# Designing a minibinder against a DNA repair methyltransferase

A surface that mixes charged side chains, hydrophobic patches and exposed backbone poses a chemical problem: a binder has to fit its shape while compensating for the water it strips from polar groups. The site here was such a surface, on methylated-DNA--protein-cysteine methyltransferase from Saprolegniaceae.

Target sequence: MRAKGAALKKAIAGNKVVWRGKPVTEHDIKVYKLISLIPAGKVATYGTVAKAIHSGPRGVGQALRRNPFAPEVPCHRVVSASRDLHGFRGSTDPSCNDLKDKRTLLADEGVQFTNDKIDAACMYEFTDADVEALGSTD

The starting minibinder had 69 residues, with three helices and their flanking loops.

Starting sequence: NPPNGYYGEEEREQDRIIAEVAAEYGIEDPEEYKEKAFLIDDRLAGMPFPSPEAFRIATREVVERILAQ

Computed backbone of the complex, before any changes:
Amino acid sequence: MRAKGAALKKAIAGNKVVWRGKPVTEHDIKVYKLISLIPAGKVATYGTVAKAIHSGPRGVGQALRRNPFAPEVPCHRVVSASRDLHGFRGSTDPSCNDLKDKRTLLADEGVQFTNDKIDAACMYEFTDADVEALGSTD
Amino acid sequence: NPPNGYYGEEEREQDRIIAEVAAEYGIEDPEEYKEKAFLIDDRLAGMPFPSPEAFRIATREVVERILAQ
């Protein structure tokens, strides 16, 4: 049959494994599994995701930029701790379509805004059960 | 370093910039630095920066906001 997991990992460059048909890192998988639990109408910050998986906010941001499963894995539901929508899909232009797309996606899902900031009531808090589920093999 | 598997030279330079900017604003106590560096990082995450200088400017703005709270 197939070689053991260590041999499979060596066959994939850059510490990537195949997960749901795409080459991703183990860290990517943790991020994608966790953010998939954020319900429509809610958001989390890069920091709250990072704390839950014992990572850093910039590392989470990079995993989200590489997300090959958007929008099913909802990287648009992860926002800055400032709760404004700066920097989506690598854009820094505040008038760009990527920022308008993120705002539209969140608004369509029921996220509430006041003066271009996401309302604090829309913040999702990960439960112990959410974090425990990341340890399962899928 | 976080266990993300993709911590490269850009991220190491950004860590140095955060430390330098924090020191400019008097954040030098190791426990305070750990706490504030995470908050700084949380606000900067998800944003691309075209240069180390752009990152430094953004970091200063973030540190000033955190200290004003």

Every structure and binding outcome here was a computed prediction, and none was measured. Each candidate added mutations to the best design so far, called the working design, and was compared with it.

1. A45V+P48L changed the loop after helix 2, where A45 lay against target Y46, P57 and R58, and P48 against target S91. With both mutations in place, the binder was predicted to bind worse, so the starting design stayed. The candidate could not be placed reliably on the target. Branched valine may have crowded alanine's niche, though the mutations were not tested separately.

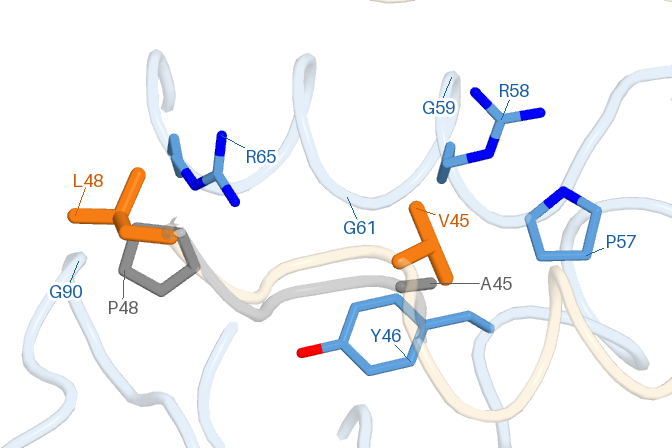
A45V+P48L laid onto the earlier pose, with old side chains gray, new ones orange and target residues, including Y46, P57 and R58, blue. In every panel, a dashed line is a polar contact in that particular model; the text follows the consensus of the predictions, so the two can differ.

2. A37K+L44I replaced two helix 2 residues that had no lasting target contact. Predicted binding improved greatly, and this became the working design. I44 rested against target R58, and binder R43 gained contact with target A81. Better packing plausibly outweighed the cost of putting positive K37 near target R58, but neither mutation could be credited alone.

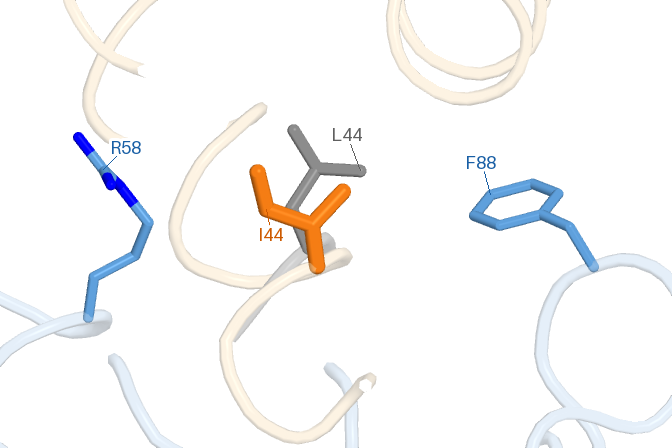
L44I with target R58 and F88.

3. P3E+R43Y changed P3, which had no consistent partner, and R43, which touched target A81 and hydrogen-bonded through its backbone to target S80. Under these mutations, the modelled interface became stronger, and both were carried forward. Y43 kept those contacts and added target S82 and F88, while E3 only grazed the surface. Binder N4, Y6 and P48 gained hydrogen bonds. An aromatic ring may have suited this patch better than a cation.

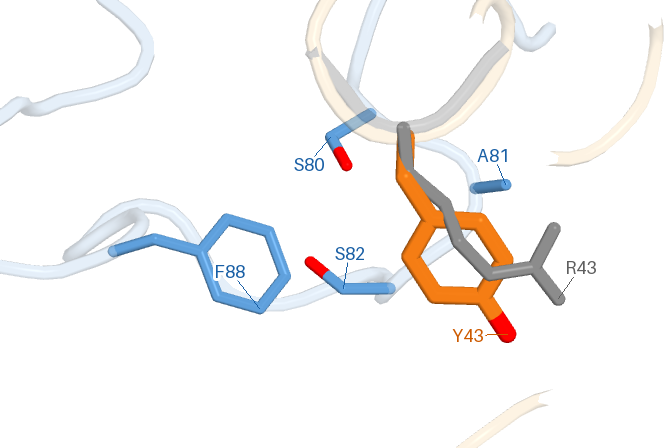
R43Y with target S80, A81, S82 and F88.

4. G5N+D15S altered G5, which brushed target H27 and Q62, and D15 in helix 1, which formed a salt bridge with target R58. Set against the working design, this candidate was a weaker predicted binder and was dropped. S15 offered that arginine only a hydrogen bond, N5 found no partner, and binder N4 and Y6 lost hydrogen bonds. Giving up the charge pair probably contributed.

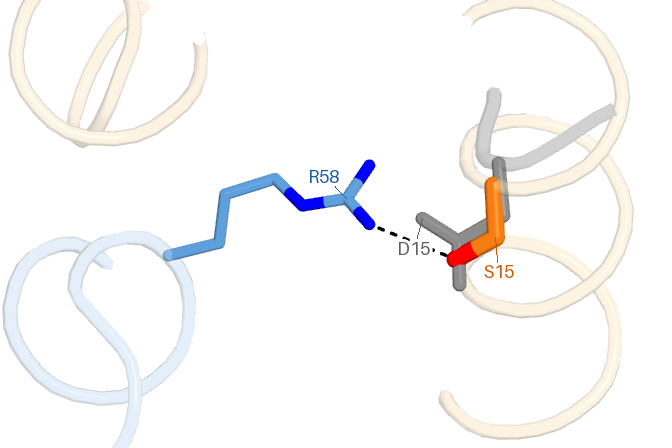
D15S with target R58.

5. N4E+R65K replaced N4, hydrogen-bonded to target S55, and the binder's R65 in helix 3, which lay on target F88 near positive K117. With these in place, the binder was expected to bind about the same, and the working design stayed. E4 made no stable contact and K65 scarcely reached target F88, suggesting that the original contacts were dispensable.

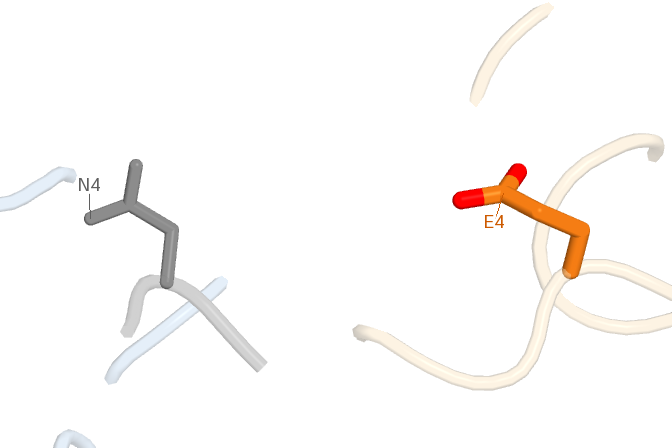
N4E, with the old binder laid onto the new pose and no target residue near enough to draw.

6. M47G+P48I changed loop residues M47, which touched target G87, F88 and D93, and P48, whose backbone hydrogen-bonded to target S91. Predicted binding remained essentially unchanged, and neither mutation was kept. The new glycine skimmed target R65 and T92, while I48 met target P94. The loop may have been tolerant here, or a gain may have offset a loss.

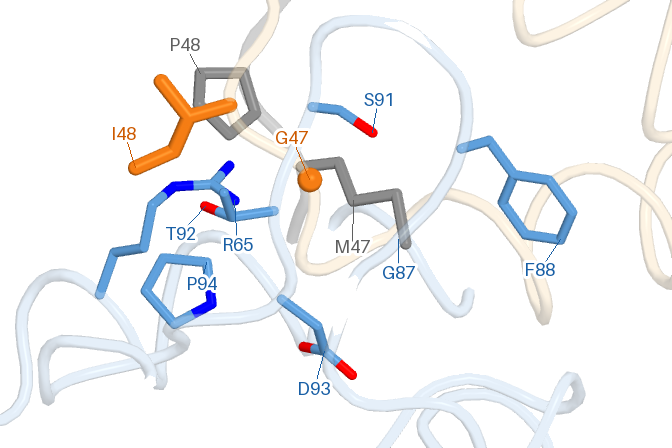
M47G+P48I with target residues including G87, F88, S91, D93 and P94.

7. F38D+A45F altered F38 in helix 2, which covered target G47, A50, K51 and P57, and A45, tucked against target Y46, P57 and R58. Under this pair, the interface was predicted to become far weaker, and the candidate was discarded. No trustworthy bound arrangement emerged. Replacing a hydrophobic ring with a charge and forcing bulk into alanine's space were both plausible causes.

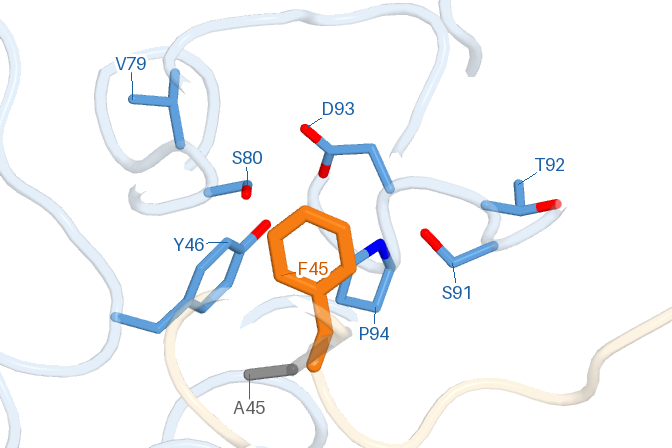
A45F with target residues including Y46, V79, S80 and S91.

8. A45N+R65K changed the same alanine beside target Y46, P57 and R58, plus the binder arginine resting on target F88. Set against the working design, it was a far weaker predicted binder and was dropped. N45 hydrogen-bonded to the backbone of target P57 and R58, but binder D41 and I44 lost their packing against that arginine. Since R65K had appeared in a neutral pair, suspicion fell on position 45, where anything larger than alanine seemed to fit poorly.

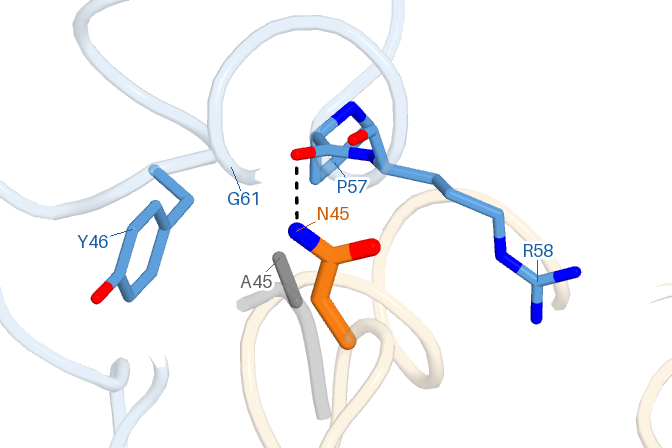
A45N with target Y46, P57, R58 and G61.

9. D42K+P48H replaced D42 in helix 2, hydrogen-bonded to target T45 and the backbone of target G47 and A81, and P48, bonded to target S91. With these in place, the binder was predicted to bind far worse, and neither was kept. Its position on the target was uncertain. Lysine cannot accept hydrogen bonds as aspartate's side chain does, making D42K the likelier cause.

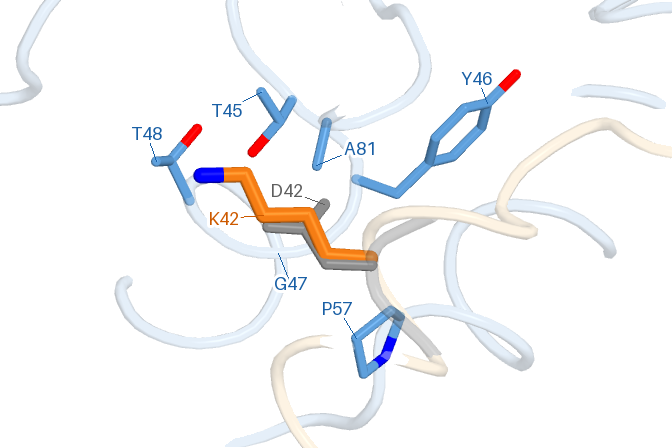
D42K laid onto the earlier pose, with target residues including T45, G47 and A81.

10. D41M+Y43N changed two helix 2 residues: D41, which touched target P57 and salt-bridged to target R58, and Y43, which lay across target A81, S82 and F88. Predicted binding deteriorated, so the working design stayed. M41 preserved the packing without the salt bridge. N43 hydrogen-bonded to the backbone of target S82 but retained packing only with F88. Either the lost charge or the smaller footprint could have mattered.

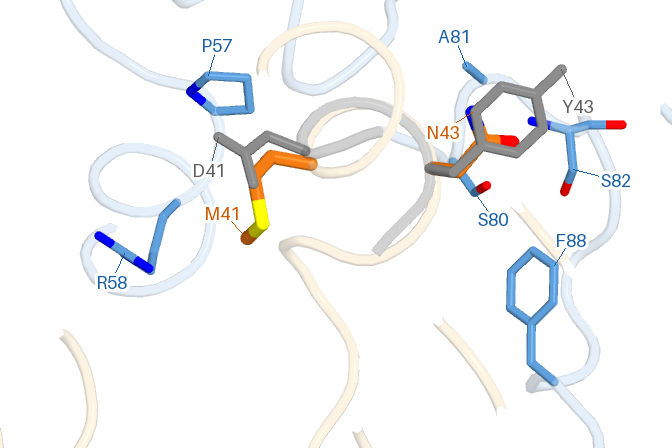
D41M+Y43N with target P57, R58, S80, A81, S82 and F88.

11. E3Q+E11K altered E3, in glancing contact with target H27, K30 and S55, and E11 in helix 1, hydrogen-bonded to target Q62. Under these mutations, the modelled interface became neither clearly stronger nor weaker, and they were left behind. Q3 brushed target S55, and K11 sat near the like charge of target R58. New contacts from binder N4 and Y6 may have compensated.

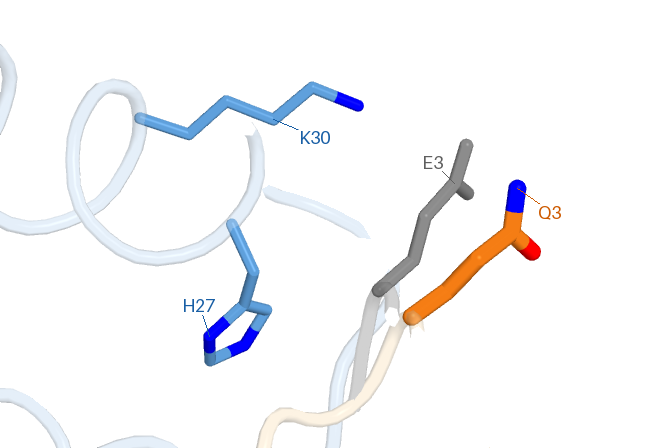
E3Q with target H27 and K30.

12. Y6Q+G46L replaced loop residues Y6, which leaned on target Q62 and R66, and G46, whose backbone hydrogen-bonded to target R65. Set against the working design, this was a much weaker predicted binder and was discarded. L46 kept the bond and reached target R58 and Q62, but Q6 disengaged and binder I44 lost its packing on target R58. Removing the ring or distorting the glycine loop could have been responsible.

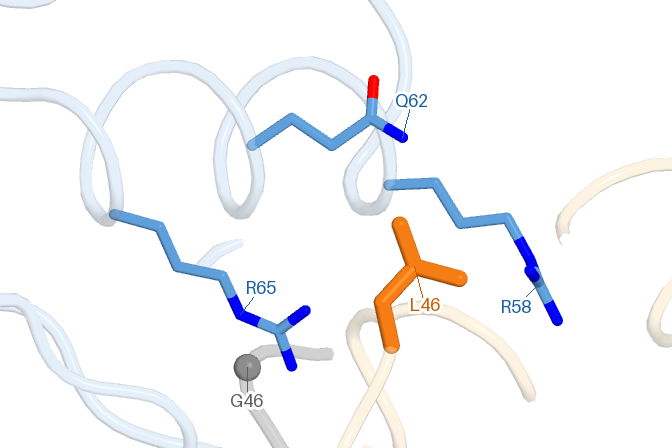
G46L with target R58, Q62 and R65, the old binder laid onto the new pose.

13. D15Y+I57K changed D15, salt-bridged to target R58, and I57 in helix 3, which rested on target R89. With both in place, the binder was expected to bind worse, and neither was retained. The binder shifted, Y15 only skirted target R58 and G59, and K57 had no lasting contact. Making the binder more positive near two target arginines was probably unfavorable.

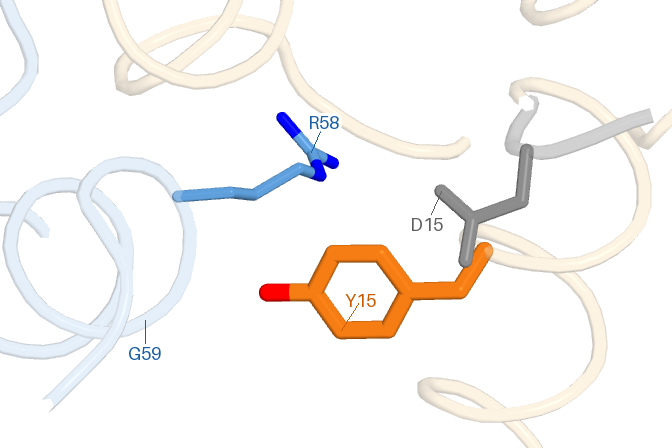
D15Y with target R58 and G59.

14. Y6E+F38N replaced two aromatics, Y6 against target Q62 and R66, and F38 over target G47, A50, K51 and P57. Predicted binding deteriorated sharply, and the working design stayed. Neither new side chain held on to the target. As in candidates 7 and 12, the smaller polar groups apparently could not substitute for a ring's broad surface, although neither position was tested alone.

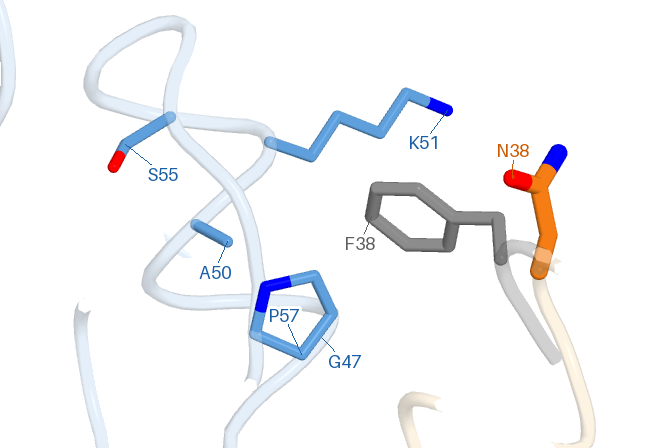
F38N with target G47, A50, K51, S55 and P57.

15. E3S+D41I altered E3, loosely beside target H27, K30 and S55, and D41, a salt-bridge partner of target R58. Under this pair, the computed interface became weaker, and the candidate was dropped. S3 grazed target N15, while I41 still lay against target P57 and R58. As with methionine, hydrophobic contact seemed a poor replacement for the charge.

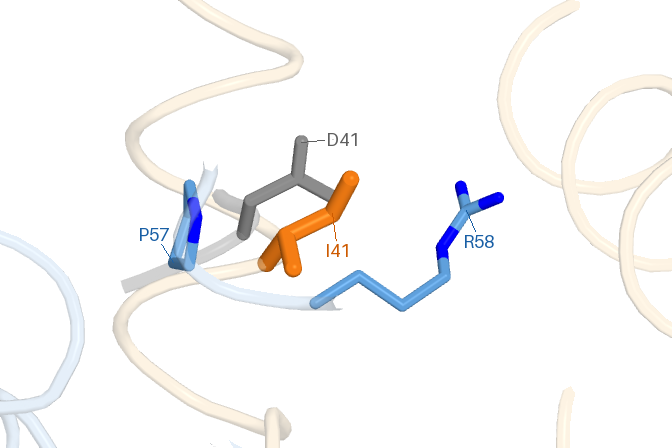
D41I with target P57 and R58.

16. K37E+A58Y changed K37, near the like charge of target R58, and the binder's A58 in helix 3, lightly touching target F88 and R89. Set against the working design, this was a weaker predicted binder and was not kept. Neither new residue made stable contact, the binder shifted, and its N4, Y6 and Y43 lost hydrogen bonds. Removing a repulsion might have been expected to help, and the contacts did not explain the shift.

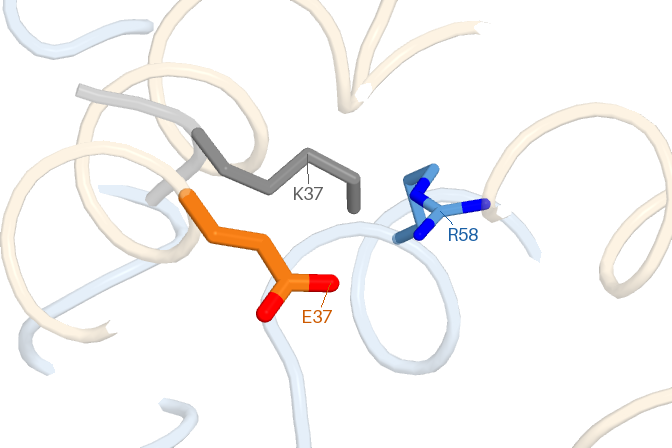
K37E with target R58.

The best design overall was candidate 3, carrying P3E+A37K+R43Y+L44I. It was predicted to bind far better than the start, with a confidently modelled interface.

Final sequence: NPENGYYGEEEREQDRIIAEVAAEYGIEDPEEYKEKKFLIDDYIAGMPFPSPEAFRIATREVVERILAQ

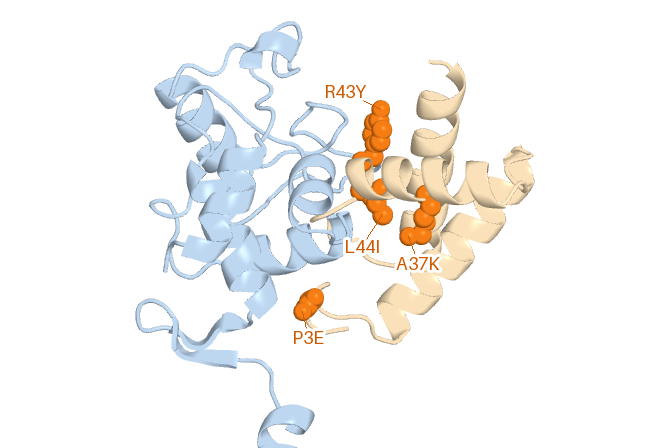
The whole final complex, with the target pale blue, the binder pale orange and side chains that differ from the start as orange spheres.

The predictions favored a binder that surrounded target R58, with acidic side chains at binder positions 15 and 41 and isoleucine at 44. Helix 2 and the following loop carried much of the interface: an aromatic at 38 beside target P57, aspartate at 42 for hydrogen bonds to target T45 and G47, tyrosine at 43 against target F88, and small residues at 45 and 46. An aromatic at binder position 6 was also favored, while positions 3, 4, 11, 47, 48 and 65 each tolerated at least one substitution.

Because mutations came in pairs, these preferences remained inferences. The predictions argued against enlarging binder A45 or G46, reversing the charge of D42, removing the salt bridges to target R58, or trading interface rings for small polar groups. They also gave no grounds for assuming that an extra hydrogen bond or the removal of a like charge would help when the surrounding fit changed with it.